Mutating an antibody Fv against an Fe(2+)-trafficking protein

The target was an Fe(2+)-trafficking protein from Gemmatimonadota, possibly one domain of it. The site comprised a helical stretch, the loop following it and a loop near the C-terminus.

Target sequence: MSTPFTCQRCGKSGGGRVERPPFPHELGRRIIEEICSICWEDWKRRQMLLINHFGLRMHDPAARDFLYKEVRRYLFAEGGSPTSIDPSQEGSVSWPQS

Starting Fv: VH: QVQLQESGAELVRPGASVKLSCKASGYTITSYSMNWVKQRPGQGLEWIGNINFGNGNTNYNQKFKDKATLTVDKSSNTAYIQLSSPTSEDSAVYYCTRLYLESDYWGQGTTLTVSA VL: DIQLTQSPALMSASPGEKVTMTCSASSSVNLIYWYQQKPRSSPKPWIYLTDDLASGVPARFSGSGSGTSYSLTISSMEAEDAATYYCQQLLDYPRTFGGGTKLELK

Structure prediction before any mutation:
């Protein structure tokens, strides 16, 4: 019997897993290995918020780098607090680049 | 309340450039992009592109890049779509819409007819 | 471009029947949006974020799916549900819609 997997974000054991890496970066592998499917679904909803709030284009390397940093902040608590979104100002084409 | 009021139906000859408008109200207009969607009679929906009211930045569906030009006039809160060299293939209903997560709003649509 | 393929293009259901229609994406999309459209009307938001019903949508509607495969289900068909349903992705540019499923009352 294999050892139950423990999610590094929520701390729960034995949860469902993420099946395919969402990025070609090593964080895609970390997500597969460390993050449960529930926490991954939470990120997917946040990713859609970020994409549409800031008008991100997935073919733009800067937009992908921004999302990569947000994965670290949101799922792994690395690199500072998640980007603040003002829900009363829906829609934008600018995002923090540094 | 959010309102997107589109211009009235247009009937044009082939080749006669046409400009459709969408007047927006009821929200912070410079914070959002305006999207345009085409629907030919009995057909599905096609996204043409969008334009940010605040800075004028555009994204176009490649299919419409040489057909449609999107502009905004911030002083009148109006977005425009200009169609160059219309043909019968451009006869359709054109919608303006604010597409944002769970906060979508659609204009009533403008029917464009390009008659031979 | 991310292509969305809806199946079937046309279907009929009697009152009370369960209805399921699908939306298939050419590459993984995170979440899908659904619209209902009746003749001579603008599309209406119907289901947000794969499974969140828009305001005023009857509870008999539900959405599900992940990755490249999504569905809209009506648990018990009503006459007012006859319409064309479109799916949409907002993950990338260009924004794209499915070709639609026209649902008719049998």
């Amino acid at each position: 019997m294999s050892t139950p997997f423990t999610c590094q974000r929520c701390g729960k054991s034995g949860g469902g897993r993420v099946e395919r890496p969402p990025f070609p970066h090593e964080l895609g592998r970390r997500i597969i290995e460390e993050i449960c499917s529930i926490c991954w679904e939470d990120w997917k909803r946040r990713q859609m918020l970020l994409i549409n709030h800031f008008g991100l284009r997935m073919h733009d390397p800067a937009a992908r780098d921004f999302l990569y940093k947000e994965v670290r902040r949101y799922l792994f608590a690395e690199g500072g607090s998640p980007t603040s979104i003002d829900p009363s100002q829906e829609g934008s084409v600018s995002w923090p680049q540094s | 309340q959010v309102q997107l009021q589109e211009s009235g139906a247009e009937l044009v000859r082939p080749g006669a450039s046409v400009k459709l408008s969408c007047k927006a109200s009821g929200y912070t207009i410079t914070s959002y992009s305006m999207n345009w969607v085409k629907q030919r009679p009995g057909q599905g929906l096609e996204w043409i592109g969008n334009i940010n009211f605040g800075n004028g930045n555009t994204n176009y569906n490649q299919k419409f890049k040489d057909k449609a030009t999107l502009t905004v006039d911030k002083s009148s809160n109006t977005a425009y779509i200009q169609l160059s060299s219309p043909t019968s293939e451009d006869s359709a209903v054109y919608y303006c819409t604010r597409l944002y997560l769970e906060s979508d709003y659609w204009g009533q649509g403008t029917t464009l007819t390009v008659s031979a | 471009d991310i292509q969305l393929t809806q199946s079937p293009a046309l279907m009929s259901a009697s009152p009370g029947e369960k209805v399921t229609m699908t939306c298939s994406a050419s590459s993984s999309v995170n979440l899908i949006y659904w619209y209902q459209q009746k003749p001579r009307s603008s599309p209406k938001p119907w289901i947000y974020l794969t499974d969140d019903l828009a305001s005023g949508v009857p509870a008999r509607f539900s959405g599900s799916g992940s990755g490249t495969s999504y569905s809209l289900t009506i648990s018990s068909m009503e006459a007012e549900d006859a319409a064309t349903y479109y799916c949409q992705q907002l993950l990338d540019y260009p924004r794209t819609f499915g070709g639609g499923t026209k649902l008719e009352l049998k």

All structures were computed, and each change in binding is a model's prediction of interface quality, not a measurement. Numbering is sequential along each chain. Each trial was built on, and compared with, the best design so far, called the baseline.

1. Light-chain L31->I/L49->E weakened the modelled interaction, and the starting design remained the baseline. Light-chain L31 had rested against target K44, R45 and M48, and L49, in CDR-L2, against target R45. The variant could not be placed reliably, so the loss had no structural explanation.

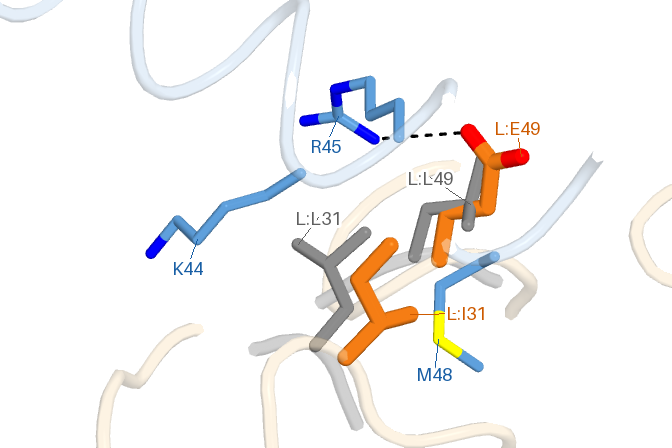
Light-chain L31->I/L49->E beside target K44, R45 and M48, with old side chains gray, new ones orange and target residues blue. Here and below, any dashes link polar atoms that lie close in one sampled model; the description keeps to bonds found in a majority of the models.

2. Heavy-chain Y32->H/N52->Y/light-chain L91->N was predicted to be advantageous and became the baseline. In CDR-H2, where asparagine had scarcely reached the target, heavy-chain Y52 met target N52 and E90 and hydrogen-bonded to the backbone of target N52. Heavy-chain H32 and light-chain N91 made only glancing contacts, loosening the earlier packing against target E90 and I51, respectively. The tyrosine's reach plausibly outweighed these losses, although its effect was not isolated.

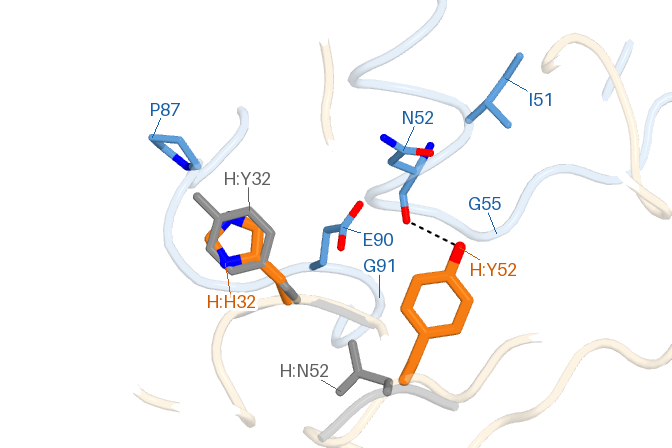
Heavy-chain N52->Y/Y32->H near target N52, G55, P87 and E90, with the old binder overlaid on the new pose.

3. With light-chain N30->D/N91->F, the modelled interaction became much stronger, giving a new baseline. Light-chain F91, in CDR-L3, settled against target M58, a suitably nonpolar partner for an aromatic ring. Light-chain D30, in CDR-L1, kept the hydrogen bond to target Q47 and exchanged contacts with target W40 and K44 for F23. Light-chain D51 and D52 now formed salt bridges with target K44, and the D52 bridge to target R45 was lost. Both packing and charge pairing may have contributed.

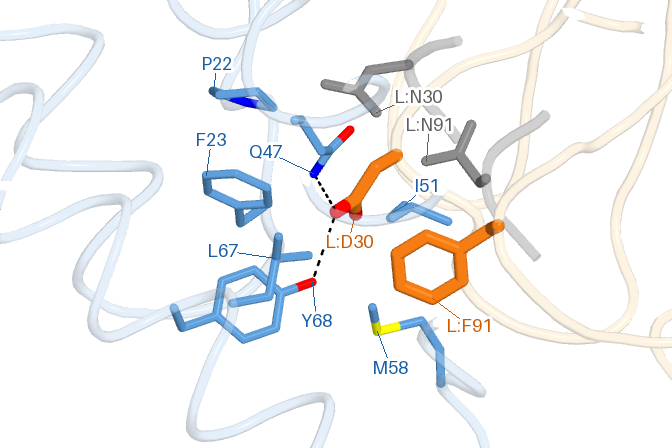
Light-chain N30->D/N91->F with target F23, Q47, I51 and M58.

4. Heavy-chain Y100->I/light-chain L31->I was predicted to be severely damaging and was rejected. Heavy-chain Y100, in CDR-H3, had spanned target L49 and E90, whereas the shorter isoleucine found no lasting contact. Light-chain I31 still touched target K44 and M48, making the missing ring the likelier cause, though the light-chain D52 salt bridge also disappeared.

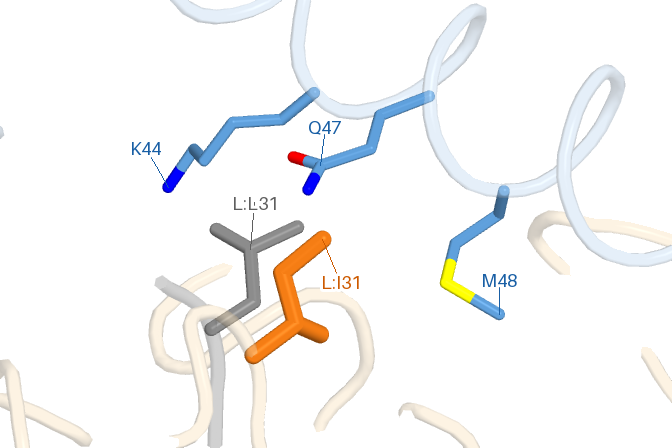
Light-chain L31->I with target K44, Q47 and M48.

5. A much weaker modelled interaction followed heavy-chain N57->H/light-chain D52->Y, and the baseline stood. Heavy-chain position 57 remained peripheral. Light-chain Y52 hydrogen-bonded to target E41 and lay against target R45, but gave up the salt bridge with target K44. Negative charge there appeared to be worth more than the added contacts, despite the nearby acidic target E41.

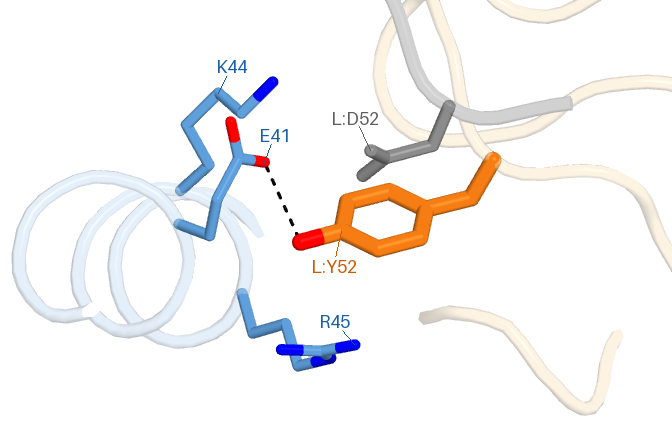
Light-chain D52->Y with target E41, K44 and R45.

6. Heavy-chain Y52->N/light-chain F91->L/D92->E sharply weakened predicted binding and was discarded. The pose shifted, and heavy-chain N52 only grazed the C-terminal loop that the tyrosine had contacted. Light-chain L91 touched target M48 instead of M58. Light-chain D92 had hydrogen-bonded to the backbone of target M58 and H59 and to the H59 side chain. Glutamate lost these bonds, perhaps because its extra length misplaced the carboxylate.

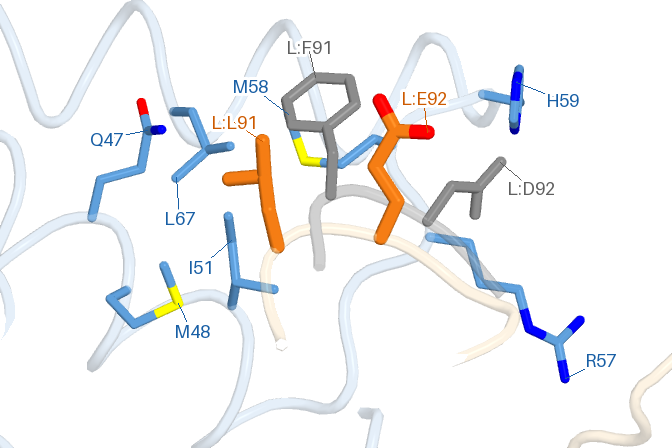
Light-chain F91->L/D92->E with target M48, I51, M58 and H59.

7. Heavy-chain H32->Y/light-chain L31->D/F91->L was predicted to be highly damaging and was not kept. No dependable pose emerged. Heavy-chain H32 had been marginal, but light-chain L31 and F91 had contacted target M48 and M58, respectively. A charge beside one methionine and a smaller side chain beside the other may both have been costly.

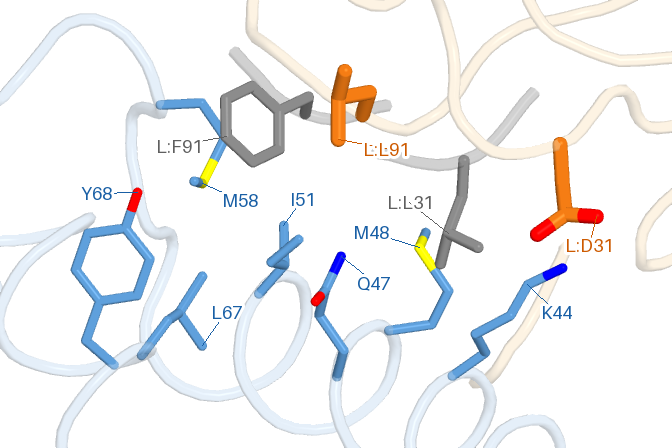
Light-chain F91->L/L31->D with target K44, M48, I51 and M58.

8. Under heavy-chain S31->N/light-chain D30->L/F91->D, the modelled interaction got weaker, leaving the baseline unchanged. Heavy-chain N31, in CDR-H1, added hydrogen bonds to target Q89 and the E90 backbone. Light-chain L30 lost the hydrogen bond to target Q47, and D91 gained a backbone bond to target M58 while placing a charge against that nonpolar residue. The new bonds apparently did not compensate.

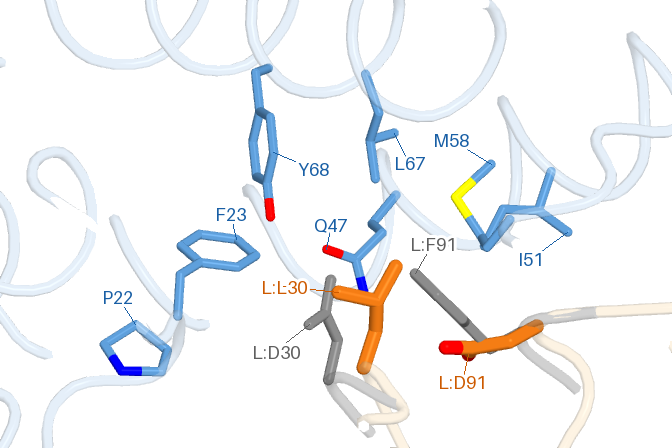
Light-chain D30->L/F91->D with target F23, Q47, I51 and M58.

9. Heavy-chain L101->K/light-chain D51->E/Y93->H made predicted binding far weaker and was dropped. The complex could not be modelled with confidence. Heavy-chain L101 had touched target R45 and M48, where lysine might suffer repulsion and poor burial. The other mutations altered the light-chain D51 partner of target K44 and the light-chain Y93 ring beside target G55 and R57, so no single cause was evident.

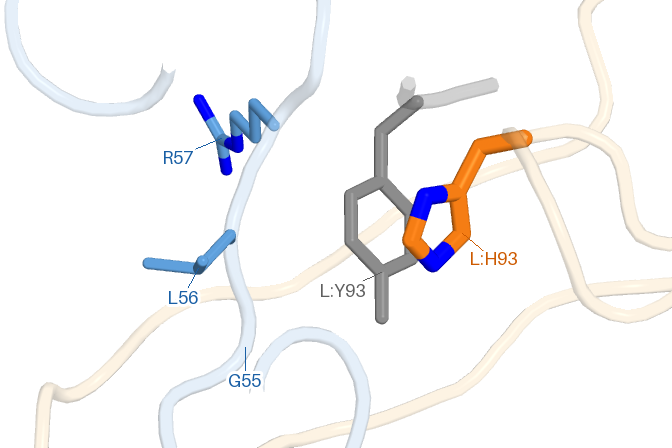
Light-chain Y93->H with target G55, L56 and R57.

10. Heavy-chain S31->L/H32->L/light-chain F91->V was also set aside as strongly damaging in the prediction. Its pose was uncertain. Heavy-chain S31 had hydrogen-bonded to the target S88 backbone, which a leucine side chain cannot do, and H32 had brushed target E90. Valine at light-chain 91 offered less surface for target M58.

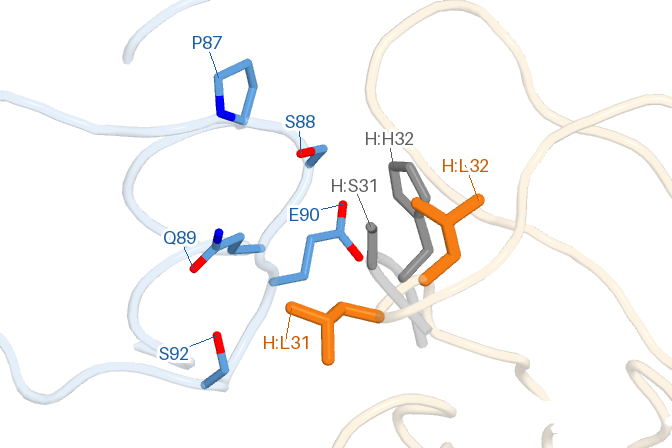
Heavy-chain S31->L/H32->L near target P87, S88, Q89 and E90, with the variant overlaid on the earlier pose.

11. The modelled interaction fell steeply with heavy-chain S33->E/light-chain S28->P/D30->M, and the baseline was retained. Heavy-chain E33 made a backbone hydrogen bond to target E90, and light-chain P28 reached target P24. Light-chain M30 added contact with target L67 but lost the hydrogen bond to target Q47. That loss, or an acid near target E90, may have mattered, but the contacts did not explain so large a drop.

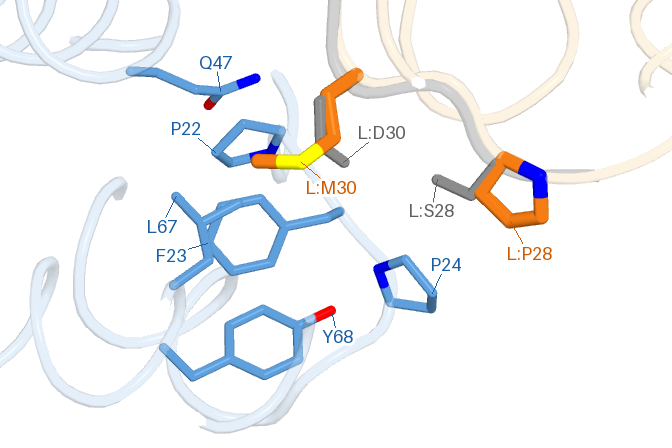
Light-chain D30->M/S28->P with target F23, P24, Q47 and L67.

12. Heavy-chain S31->M/S33->F/light-chain Y48->V was predicted to be damaging and was not adopted. In a shifted pose, heavy-chain M31 and F33 lay along target Q89 to G91, while light-chain V48, in the framework, lost a faint contact with target R45. Heavy-chain Y100 left target L49, and heavy-chain L101 left target R45. Gains on the loop may have come at the helix's expense.

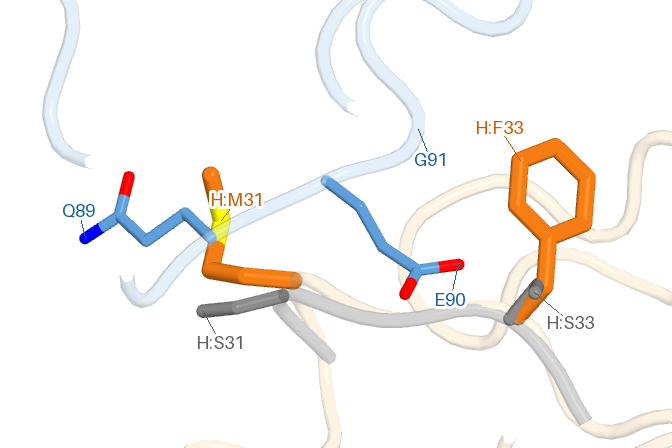
Heavy-chain S31->M/S33->F near target Q89, E90 and G91, with the old binder overlaid on the new pose.

13. Light-chain Y33->D/L49->V weakened the modelled interaction and was rejected. The pose moved, and light-chain D33 lost the tyrosine's contact with target M48. Light-chain V49 touched target R45, giving up packing and a backbone hydrogen bond with target K44. Reduced cover of the helix probably outweighed new CDR-H1 bonds to the C-terminal loop.

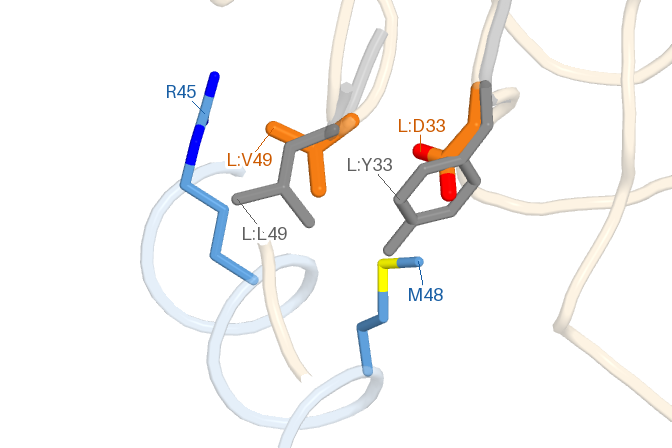
Light-chain L49->V/Y33->D near target R45 and M48, with the old binder overlaid on the new pose.

14. For heavy-chain T58->Q/light-chain D92->W/Y93->D, predicted binding was much weaker, and the baseline held. No reliable arrangement was found. Heavy-chain T58 had made no stable contact, whereas light-chain D92 and Y93 had gripped the target loop from G55 to H59. Removing both the carboxylate and the neighbouring ring was the more plausible cause.

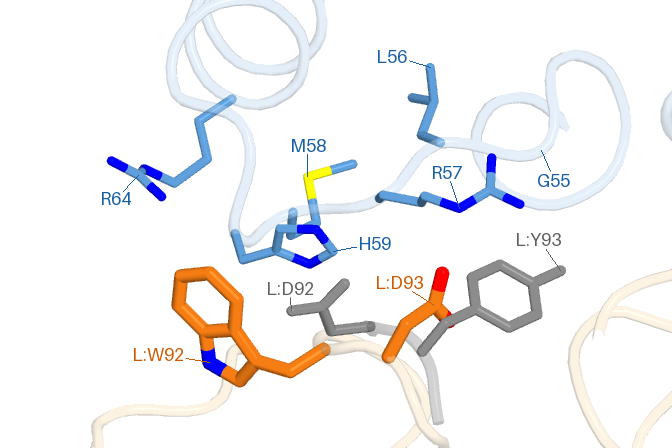
Light-chain D92->W/Y93->D near target G55, R57, M58 and H59, with the variant overlaid on the earlier pose.

15. Light-chain D51->W/D52->A/F91->V was predicted to be very damaging and was discarded. The mutations removed both acidic partners of target K44 and the ring against target M58. Either loss could have contributed, but the pose was too uncertain to interpret.

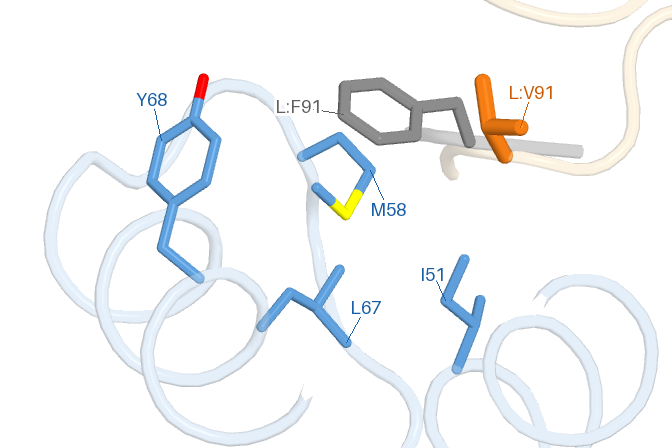
Light-chain F91->V with target I51, M58, L67 and Y68.

16. Heavy-chain Y100->R/light-chain D30->E/D92->L greatly weakened the modelled interaction and was not carried forward. Heavy-chain R100 kept target L49 but lost target E90, despite its complementary charge. Light-chain E30 no longer hydrogen-bonded to target Q47, and light-chain L92 still touched target M58 and H59 but without hydrogen bonds. Proximity alone seemed insufficient at these positions.

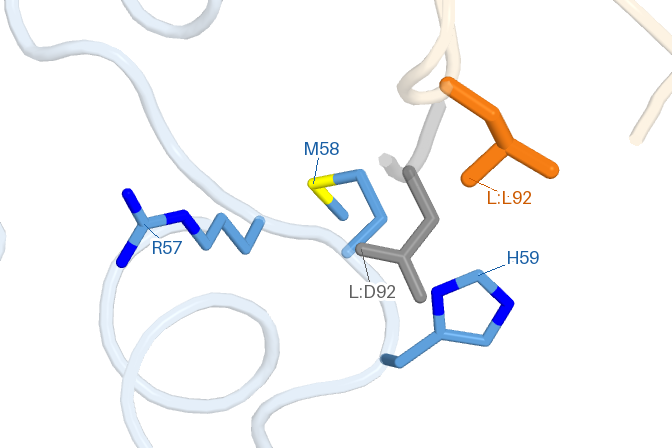
Light-chain D92->L with target R57, M58 and H59.

17. Predicted binding declined with heavy-chain S33->K/light-chain D52->R, so the baseline stayed. In a displaced pose, heavy-chain K33 contacted target E90 and bonded to it through its own backbone, without forming a salt bridge. Light-chain R52 exchanged the bridge to target K44 for a position beside the like-charged target R45, which was probably repulsive.

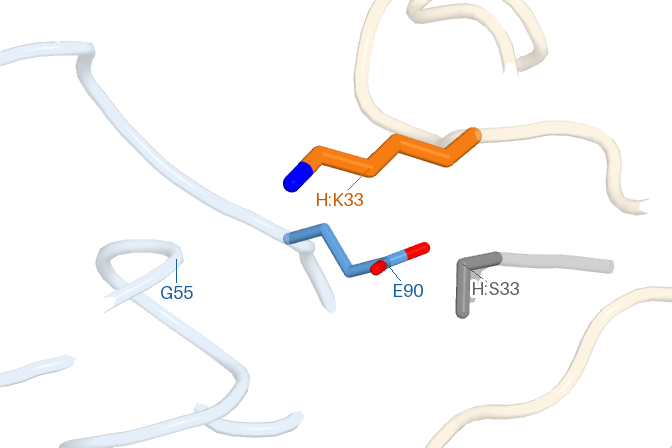
Heavy-chain S33->K with target G55 and E90.

18. Heavy-chain S33->D/L101->I/light-chain L31->F strengthened the modelled interaction and became the baseline. Light-chain F31 covered target R45 as well as K44 and M48, and heavy-chain I101 moved from target R45 and M48 to the nonpolar pair M48 and L49. Heavy-chain D33 made no persistent contact. As the pose shifted, heavy-chain T28 engaged target S88 and E90, while heavy-chain Y52 left target E90 and G91. Better helix packing was a reasonable explanation, though no mutation was tested alone.

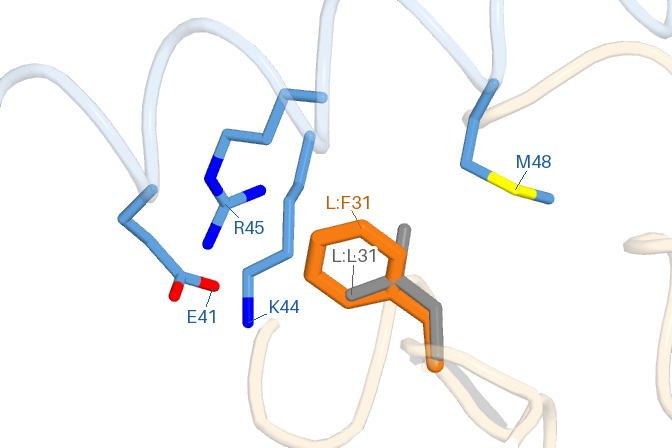
Light-chain L31->F near target K44, R45 and M48, with the old binder overlaid on the new pose.

The design from trial 18 was the best overall, with a confidently modelled interface and much stronger predicted binding than the start. It carried heavy-chain Y32->H/S33->D/N52->Y/L101->I and light-chain N30->D/L31->F/L91->F.

Final Fv: VH: QVQLQESGAELVRPGASVKLSCKASGYTITSHDMNWVKQRPGQGLEWIGNIYFGNGNTNYNQKFKDKATLTVDKSSNTAYIQLSSPTSEDSAVYYCTRLYIESDYWGQGTTLTVSA VL: DIQLTQSPALMSASPGEKVTMTCSASSSVDFIYWYQQKPRSSPKPWIYLTDDLASGVPARFSGSGSGTSYSLTISSMEAEDAATYYCQQLFDYPRTFGGGTKLELK

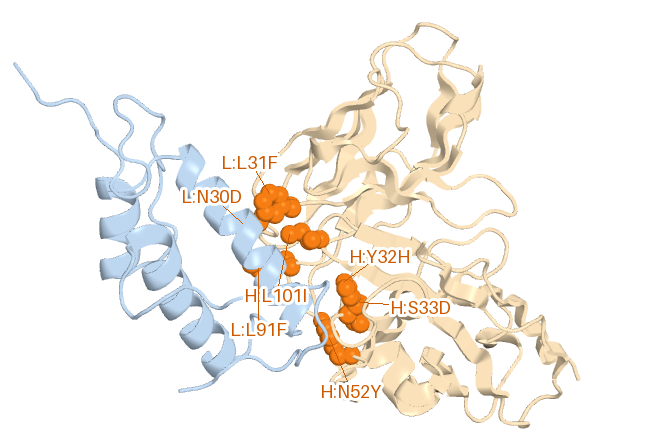
The final complex, with the target pale blue, the binder pale orange and side chains that differ from the start as orange spheres.

Because mutations always came in groups, preferences at single positions remained inferences. On the target helix, the predictions favored nonpolar cover of M48 and L49, supplied by light-chain F31 and heavy-chain I101 and Y100, the last also hydrogen-bonding to target H53. They favored acids facing target K44 and R45: light-chain D51 and D52 and heavy-chain E102 all paired with R45 in the final model. Aspartate was also preferred at light-chain 30, beside target K44.

Around the following loop, the predictions favored light-chain F91 against target I51 and M58, light-chain D92 for hydrogen bonds to target M58 and H59, and light-chain Y93 along target G55 to R57. Heavy-chain Y52 reached the backbone of target N52 and G55, while polar heavy-chain T28, S31 and N55 bonded to the C-terminal loop.

The predictions disfavored replacing these aromatic rings, lengthening or removing the light-chain aspartates, and placing positive charge near target R45. Extra contacts with the C-terminal loop generally did not repay losses at the helix or around target M58.